# Redesigning a small helical binder against a DUF6924 domain protein

The target is a DUF6924 domain-containing protein from Aureobasidium pullulans; the sequence shown may be one domain of it.

Target sequence: MASTSTKQLEDTLPLQDPRHGQFADTLGKQWPIYTLVAFDDQELQQLESDINKAEDSTGQSVLITTPNLSNRTLRDIYEHHIQHREKDDKIHPTLFIVADQKDYQTRGVLVIDLQVMTDTSQDVIGVLRCGSDDADLYCANLEIGNVDFIDYKEEEQRLWGGDNPYQTQRYFSKDPSLPAASDD

The binder is a 68-residue miniprotein with three helices and a loose C-terminal tail.

Starting binder sequence: MSMSKEEREKAFLKELEEILKSIPEGKSLTKEELRELAKKYEVDIKGKEMVQQIREILIKYPKGVIKQ

In silico complex, binder last:
Amino acid sequence: MASTSTKQLEDTLPLQDPRHGQFADTLGKQWPIYTLVAFDDQELQQLESDINKAEDSTGQSVLITTPNLSNRTLRDIYEHHIQHREKDDKIHPTLFIVADQKDYQTRGVLVIDLQVMTDTSQDVIGVLRCGSDDADLYCANLEIGNVDFIDYKEEEQRLWGGDNPYQTQRYFSKDPSLPAASDD
Amino acid sequence: MSMSKEEREKAFLKELEEILKSIPEGKSLTKEELRELAKKYEVDIKGKEMVQQIREILIKYPKGVIKQ
């Protein structure tokens, strides 16, 4: 099956959206796990367990199975998430996880941050790939400010770089005076 | 000589809480200040146990929300 490339998925998301700039109280909320590929119920339970019950996980991610977003785009998840956070105040408004690969145990998952803060641009939308066993902890560290999103992008390049077709393409600088790293 | 890992973690969390208690109205703890405190106590604050304990303290003192 010709799968959608990571770049094609990322390209469905806007670079910025001012709707994300108003969230000040996000501590202690749950990070949704959305899926873009079809999983049966046993596979969904395994996915949730692999993310929430990994050795270093905090267990605060929550699997979201409705609506079914398989074979859709990151844009579809993004628009659904915006509606979801308006209806459920337990959902983290700007951090979520996406399982975009059937073989997520090898190919990792995506962590989406809708409110990446740079010195010149607020609410830049970031996408990174990490192991499913890291995703919950990554969200926890991003939530409390221990780690900047760009630091995890650098880690992604170290672990997933080179010829890895699943590496995300969005890269941006912490320094607001520098142009975006995209060559497009 | 050296404090154990557990002793350094406890000392870090204690000082973090004291800093957050004393933050003036309208101010917040920065990421840099948090990381400097971690360096002072030689603790790894990115592990799940430390992240969970830091989060609990931050929730308790909302005006100490980390600012970029």
């Amino acid at each position: 099956m010709a799968s959608t490339s990571t770049k094609q998925l990322e390209d469905t998301l806007p670079l910025q959206d001012p709707r994300h700039g108003q969230f000040a109280d996000t501590l202690g909320k749950q990070w949704p796990i959305y899926t873009l590929v079809a999983f049966d119920d046993q596979e969904l339970q395994q996915l949730e367990s692999d993310i929430n019950k990994a050795e270093d996980s905090t267990g605060q991610s929550v699997l979201i199975t409705t609506p079914n977003l398989s074979n859709r785009t990151l844009r579809d998840i993004y628009e659904h998430h915006i509606q979801h956070r308006e209806k459920d105040d337990k959902i983290h408004p700007t951090l979520f996880i996406v399982a975009d690969q059937k073989d997520y145990q090898t190919r990792g998952v995506l962590v989406i941050d809708l409110q990446v803060m740079t010195d010149t641009s607020q609410d830049v939308i970031g996408v990174l790939r990490c192991g499913s066993d890291d995703a919950d902890l990554y969200c926890a560290n991003l939530e409390i400010g221990n780690v900047d999103f760009i630091d995890y992008k650098e880690e992604e390049q170290r672990l997933w770089g080179g010829d890895n077709p699943y590496q995300t393409q969005r890269y941006f600088s912490k320094d607001p005076s520098l142009p975006a790293a995209s060559d497009d | 000589m050296s404090m154990s890992k557990e002793e350094r973690e406890k000392a870090f969390l204690k000082e973090l809480e004291e800093i957050l208690k004393s933050i003036p109205e309208g101010k917040s703890l920065t990421k840099e200040e948090l990381r400097e405190l971690a360096k002072k106590y030689e603790v790894d604050i990115k592990g799940k146990e430390m992240v969970q304990q830091i989060r609990e303290i931050l929730i308790k003192y909302p005006k100490g929300v980390i600012k970029q």

Structures and outcomes alike were computed, not measured, so every effect on binding described here is a prediction read from models.

The site is a target helix running through Leu137, Ala140, Asn141, Glu143 and Ile144, flanked by loops at Asp25 to Lys29, Glu55 to Gln60 and Gly145 to Asp148. It mixes a greasy strip (Leu27, Ala140, Ile144) with acidic residues (Glu55, Asp56, Glu143, Asp148). The binder's third helix covered most of it. There, binder Val51, Ile54 and Leu58 lay against target Ile144, while binder Arg55 paired with target Glu143. Binder Lys31 and Arg35, on the second helix, reached target Asp148.

## Step 1: asparagine in place of Ile54

If asparagine was introduced in place of Ile54, binding to the target was predicted to weaken. Ile54, on the third helix, had rested against target Ile144. Asparagine still touched that residue, but binder Val51 lost its own contact there, and a new contact between binder Arg55 and target Trp31 did not make up for it. A polar side chain probably suits greasy Ile144 less well. The starting design remained the current lead.

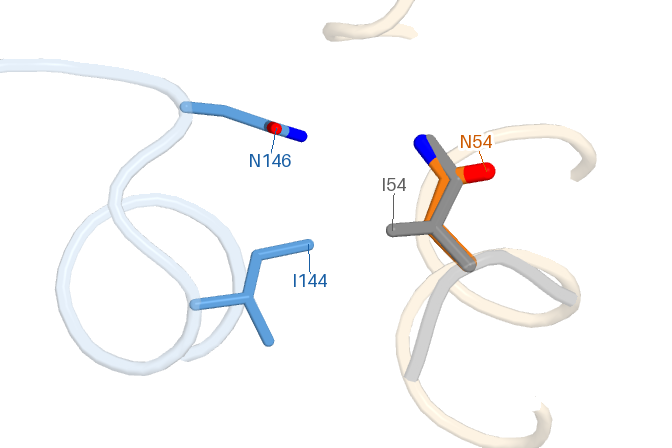
Asparagine in place of Ile54 on the binder, near target Ile144 and Asn146, with the old side chain in gray, the new one in orange and target residues in blue. Dashes in these pictures mark polar contacts in a single prediction; the discussion ignores those that don't recur across predictions.

## Step 2: arginine in place of Lys31

Carrying arginine in place of Lys31, the binder was predicted to bind better than the current lead. Lysine had paired with target Asp148 and touched Gly145. Arginine kept both contacts, added a side-chain hydrogen bond to the backbone of Gly145 and lay against Asp148 as well. The larger side chain, with its positive charge intact, may simply have found more to hold. This design became the current lead.

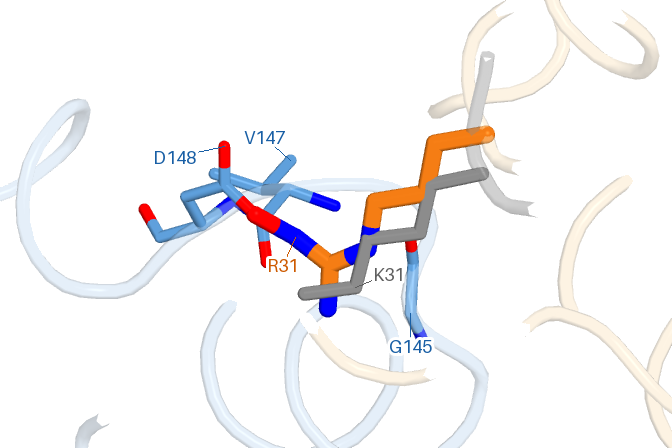
Arginine in place of Lys31 on the binder, with target Gly145, Val147 and Asp148.

## Step 3: aspartate in place of Ile54 and leucine in place of Arg55

The paired replacement of Ile54 by aspartate and Arg55 by leucine severely compromised predicted affinity for the target. Ile54 had covered target Ile144; Arg55 had paired with Glu143 and hydrogen-bonded to Gln60 and the backbone of Lys29. The model could not settle on a placement for the new binder, so there were no new contacts to compare. Losing a positive charge beside Glu143 while adding a negative one nearby plausibly hurt, but the two changes were not separated. The lead stood.

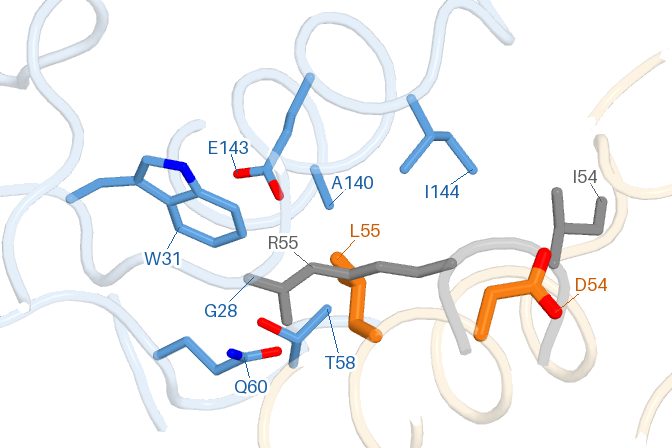
Aspartate in place of Ile54 and leucine in place of Arg55 on the binder, with target Gly28, Trp31, Thr58, Gln60, Ala140, Glu143 and Ile144.

## Step 4: phenylalanine in place of Ile45 and serine in place of Val51

Upon replacement of Ile45 by phenylalanine and Val51 by serine, the complex was predicted to form far less readily. Ile45, in the loop before the third helix, had touched target Asn146 and hydrogen-bonded to it through its own backbone. Val51 had nestled against Ala140 and Ile144. Again no reliable placement emerged. Serine offers less greasy surface to Ala140 and Ile144, which may have contributed, though phenylalanine could equally be to blame. The lead was unchanged.

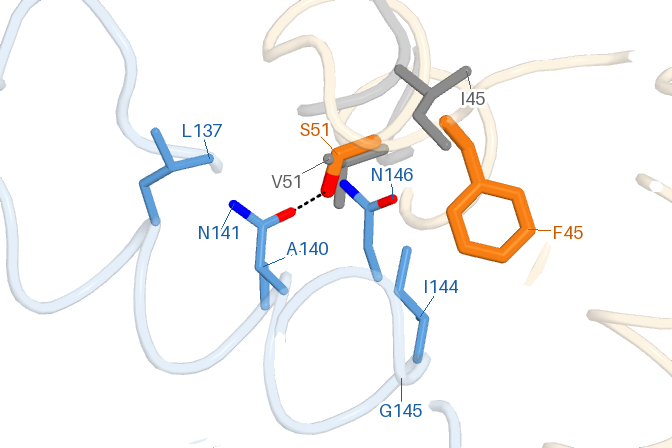
Phenylalanine in place of Ile45 and serine in place of Val51 on the binder, with target Leu137, Ala140, Asn141, Ile144, Gly145 and Asn146.

## Step 5: asparagine in place of Lys67

Judged against the current lead, the variant with asparagine in place of Lys67 had a predicted hold on the target that was neither firmer nor looser. Lys67, in the tail, had only grazed target Asp25 and Leu142, and asparagine only grazed Asp25. Binder Gln68 also lost a contact with target Met117. With so little contact at stake, a small effect is unsurprising. The replacement was not carried forward.

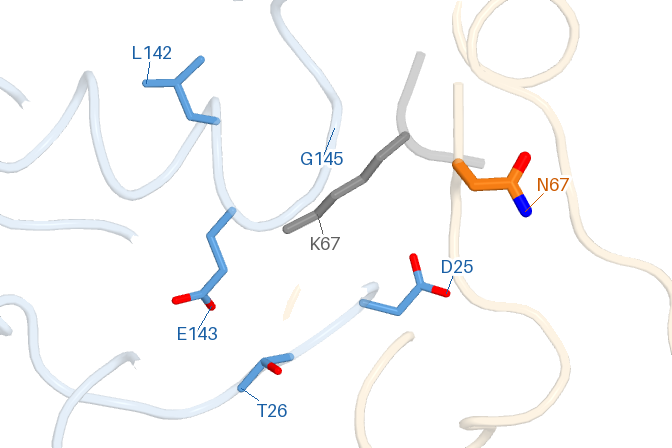
Asparagine in place of Lys67 on the binder, with target Asp25, Thr26, Leu142, Glu143 and Gly145.

## Step 6: lysine in place of Arg31 and histidine in place of Ile45

Together, lysine in place of Arg31 and histidine in place of Ile45 likely favored complex formation, by the model's reckoning. Lys31, the original residue restored, kept the salt bridge to target Asp148 but lost arginine's hydrogen bond to the backbone of Gly145. His45 kept its backbone hydrogen bond to Asn146. Binder Arg35, Val51 and Gln68 each lost a contact, so the contacts do not explain the gain.

The sequence is more telling. This design differed from the starting one only by His45, yet ranked above a lead that had already passed it. That points to histidine as favorable here. The pair became the current lead.

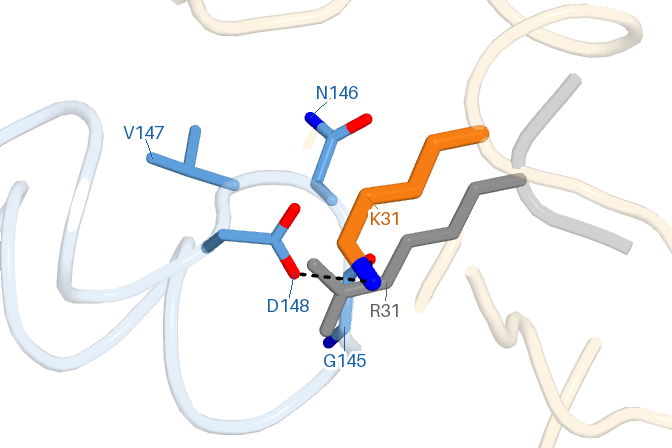
Lysine in place of Arg31 on the binder, with target Gly145, Asn146, Val147 and Asp148.

## Step 7: arginine in place of Val51

If arginine was introduced in place of Val51, binding to the target was predicted to weaken greatly. Valine had sat against target Ala140, and with arginine the model found no dependable placement. This was a single replacement, so the loss belongs to it. A long, charged side chain is probably too big and too polar for a spot facing small Ala140. The lead stayed.

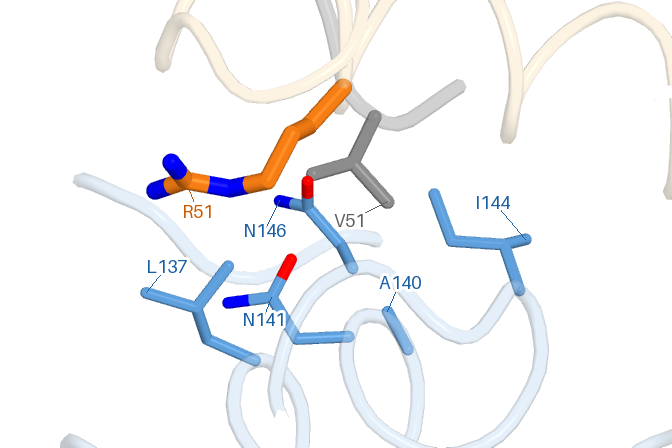
Arginine in place of Val51 on the binder, with target Leu137, Ala140, Asn141, Ile144 and Asn146.

## Step 8: isoleucine in place of His45 and asparagine in place of Val51

Carrying isoleucine in place of His45 and asparagine in place of Val51, the binder was predicted to bind far worse than the current lead. Ile45 regained its contact with target Asn146. Asn51 still touched Ala140 and even added hydrogen bonds to Asn141 and to the backbone of Ala140. More contacts therefore did not mean a better prediction. Polarity at position 51 may have cost more than those bonds returned, but the pair leaves this open. The lead held.

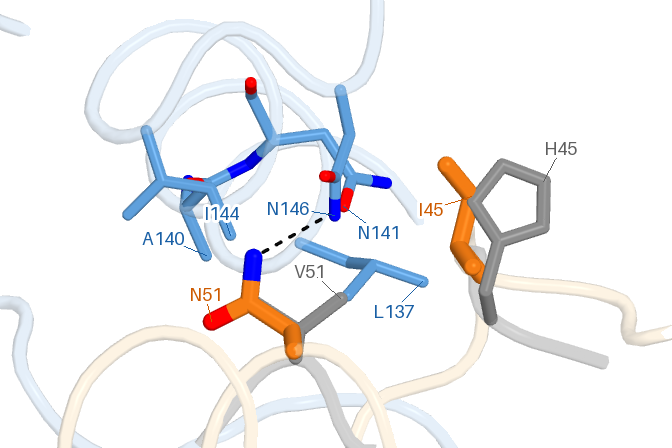
Isoleucine in place of His45 and asparagine in place of Val51 on the binder, with target Leu137, Ala140, Asn141, Ile144 and Asn146.

## Step 9: glutamine in place of Ile59 and valine in place of Ile66

The replacement of Ile59 by glutamine and Ile66 by valine compromised predicted affinity for the target. Gln59, near the end of the third helix, still lay against target Leu27. In the tail, Val66 lost the contact that isoleucine had made with Gly145. Polar glutamine against Leu27 and the shorter valine are both plausible causes, and nothing here separates them. The lead was kept.

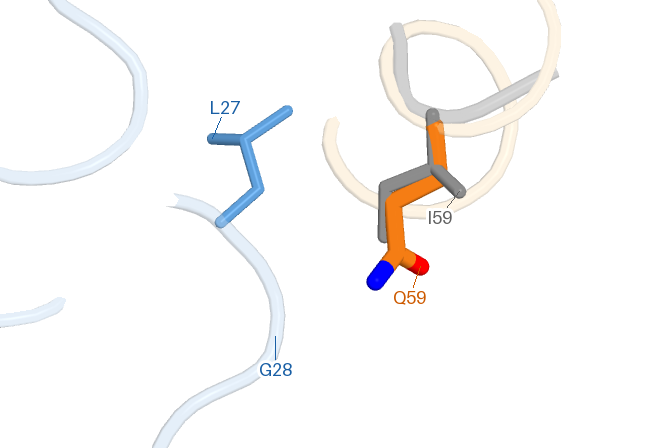
Glutamine in place of Ile59 on the binder, with target Leu27 and Gly28.

## Step 10: asparagine in place of Lys48

Upon replacement of Lys48 by asparagine, the complex was predicted to form far less readily. Lys48, at the start of the third helix, had hydrogen-bonded to the backbone of target Glu55 and lain against Asp56 and Ser57. Asparagine kept the bond to Glu55, added one to the backbone of Asp56 and lost Ser57. What it lacked was the positive charge, probably valuable beside two acidic residues. The lead did not change.

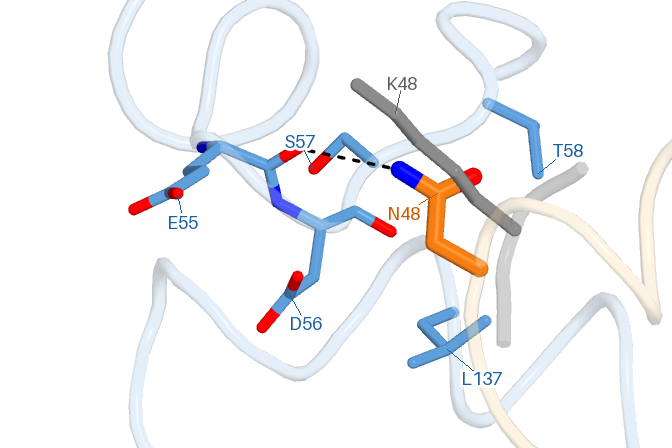
Asparagine in place of Lys48 on the binder, with target Glu55, Asp56, Ser57, Thr58 and Leu137.

## Step 11: asparagine in place of His45 and valine in place of Arg55

Judged against the current lead, the variant with asparagine in place of His45 and valine in place of Arg55 had a far looser predicted hold on the target. Asn45 kept the backbone hydrogen bond to target Asn146 and added a side-chain one. Val55 merely brushed Ile144, giving up the salt bridge to Glu143 and the hydrogen bonds to Gln60 and the backbone of Lys29. The lost charge is a likely contributor, though the pair was not split. The lead remained.

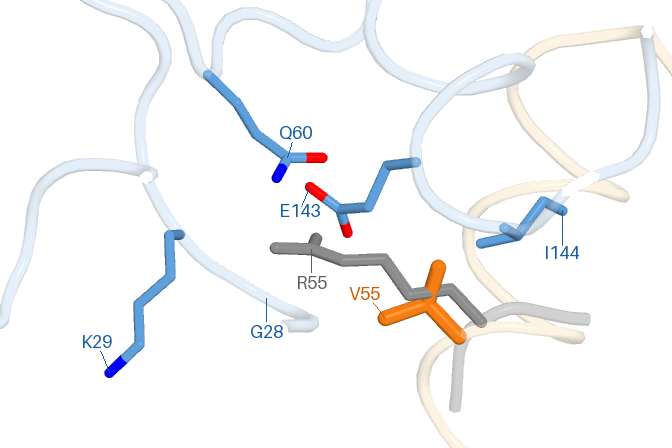
Valine in place of Arg55 on the binder, with target Gly28, Lys29, Gln60, Glu143 and Ile144.

## Step 12: asparagine in place of Lys48 and asparagine in place of Gln68

Together, asparagine in place of Lys48 and asparagine in place of Gln68 likely disfavored complex formation strongly, according to the model. Asn68, at the end of the tail, kept glutamine's hydrogen bond to target Asp148. Asn48 touched Asp56 but lost the bond to the backbone of Glu55. The Lys48 replacement had already proved costly alone in the predictions, so it may account for much of this loss; the effect of Asn68 is unknown. The lead carried on.

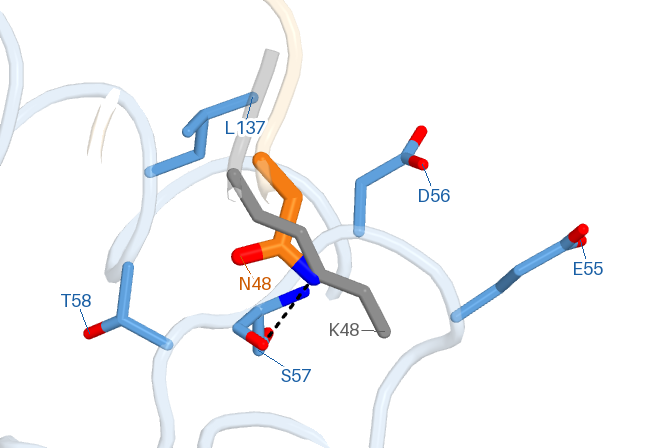
Asparagine in place of Lys48 on the binder, with target Glu55, Asp56, Ser57, Thr58 and Leu137.

## Step 13: alanine in place of Lys31 and glutamate in place of Arg55

If alanine was introduced in place of Lys31 and glutamate in place of Arg55, binding to the target was predicted to weaken. Alanine, short and uncharged, dropped the salt bridge to target Asp148. Glutamate put a negative charge near Glu143, where arginine had paired with it. Both changes run against the acidic character of the site, but their shares cannot be told apart. The lead was retained.

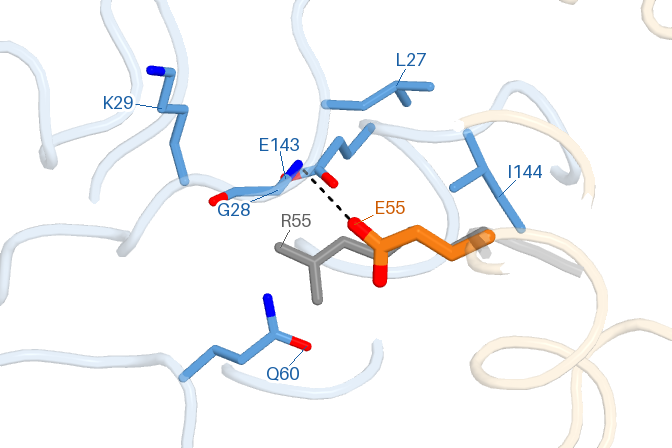
Glutamate in place of Arg55 on the binder, with target Leu27, Gly28, Lys29, Gln60, Glu143 and Ile144.

## Step 14: glycine in place of Pro62

Carrying glycine in place of Pro62, the binder was predicted to bind better than the current lead. Neither residue, in the loop after the third helix, had a steady contact with the target. The visible change was further along: binder Val65 gained a backbone hydrogen bond to target Asp25 and contacts with Leu27 and Ile144. Glycine's small size may have let the tail settle closer, though the contacts cannot prove it. This became the current lead.

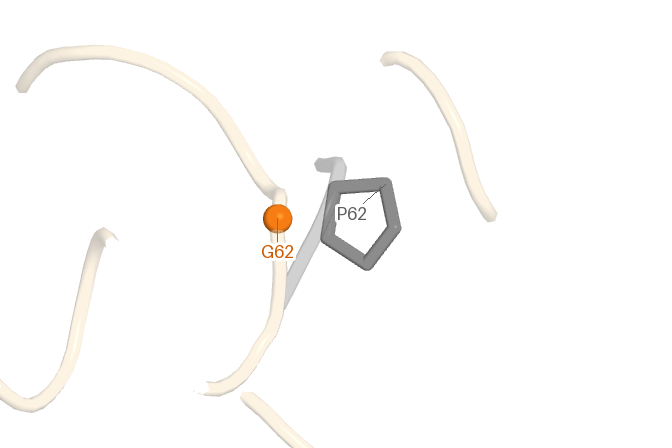
Glycine in place of Pro62 on the binder, with no target residue close enough to be drawn.

## Step 15: lysine in place of Glu6 and methionine in place of Gln52

The replacement of Glu6 by lysine and Gln52 by methionine boosted predicted affinity for the target. Position 6, on the first helix, had no steady target contact before or after. On the third helix, Gln52 had touched target Thr58 and hydrogen-bonded to its backbone. Met52 gave up that bond but lay against both Thr58 and Gln60. Its less polar side chain may suit this patch, yet a contribution from Lys6 cannot be excluded. Both were carried forward in the new lead.

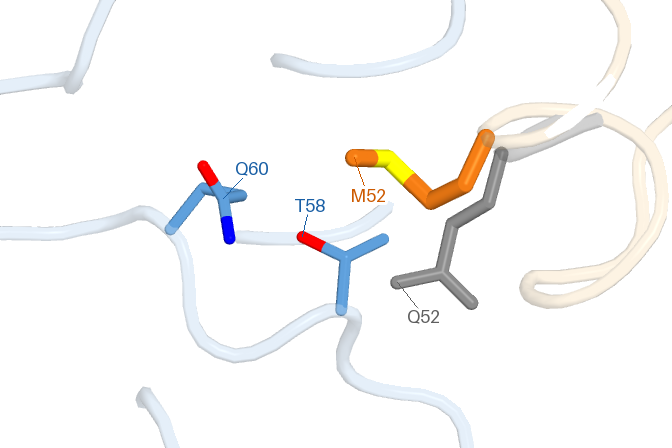
Methionine in place of Gln52 on the binder, with target Thr58 and Gln60.

## Step 16: phenylalanine in place of His45 and lysine in place of Met52

Upon replacement of His45 by phenylalanine and Met52 by lysine, the complex was predicted to form far less readily. Phe45 gained contact with target Ile144 and Asn146, but Lys52 lost its hold on Thr58 and Gln60. The whole binder shifted, and binder Val65 lost its contacts with Asp25. Bulky phenylalanine may have forced that shift, but the paired changes leave the cause uncertain. The lead was not displaced.

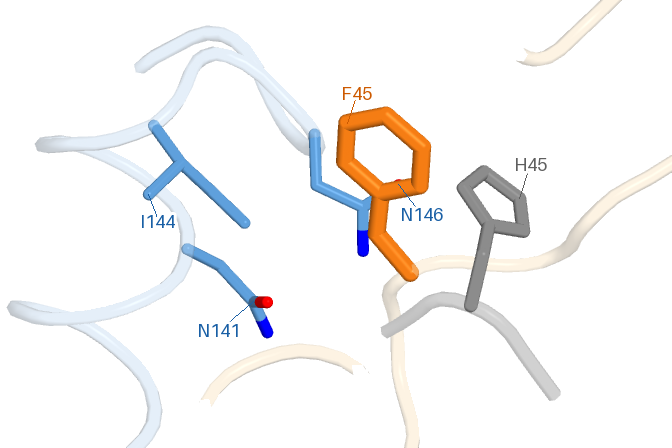
Phenylalanine in place of His45 on the binder, with target Asn141, Ile144 and Asn146.

## The best design

The overall best was the design from step 15, predicted to be far better than the starting one. It carried Lys6, His45, Met52 and Gly62, with the original Lys31 in place.

Final binder sequence: MSMSKKEREKAFLKELEEILKSIPEGKSLTKEELRELAKKYEVDHKGKEMVMQIREILIKYGKGVIKQ

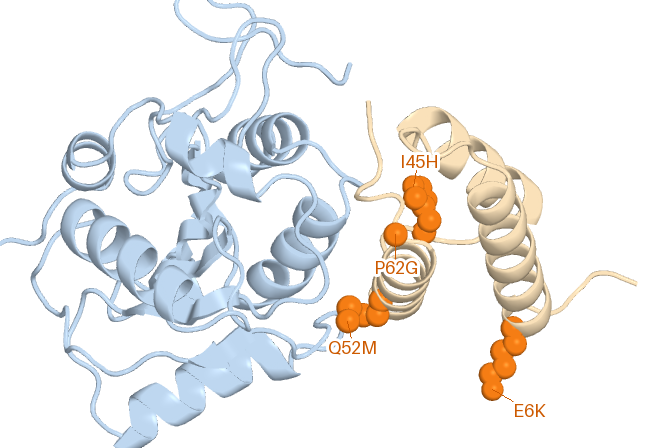
The whole final complex, with the target in pale blue, the binder in pale orange and the side chains that differ from the starting design as orange spheres.

## What this target wants from a binder

The predictions favor a third helix that is greasy where it meets target Ala140 and Ile144 and positively charged where it meets acids. Position 51 wants a compact, nonpolar side chain such as valine: arginine failed there alone, and serine and asparagine failed in pairs. Position 54 favors isoleucine over asparagine, and aspartate appeared only in a failed pair.

Lys48 is the clearest charged requirement, since asparagine alone was costly beside Glu55 and Asp56. Arg55 looks equally worth keeping for Glu143 and Gln60, although leucine, valine and glutamate were each tested only alongside another change. Position 31 accepts lysine or arginine facing Asp148; alanine was seen only in a losing pair.

At position 45 histidine looks better than isoleucine, while asparagine and phenylalanine remain unproven on their own. Methionine at 52 is promising over Thr58 and Gln60, with the same caution. Isoleucine at 59 and 66 is the safer choice, and glycine at 62 seems to help the tail reach Asp25 and Leu27. Asparagine at 67 was tolerated, but in an earlier design, before the tail gained its later contacts.

Above all, avoid negative charge near Glu143 and polar groups against the Ala140 and Ile144 strip, and do not count contacts as proof: several variants gained hydrogen bonds and were still predicted to bind worse.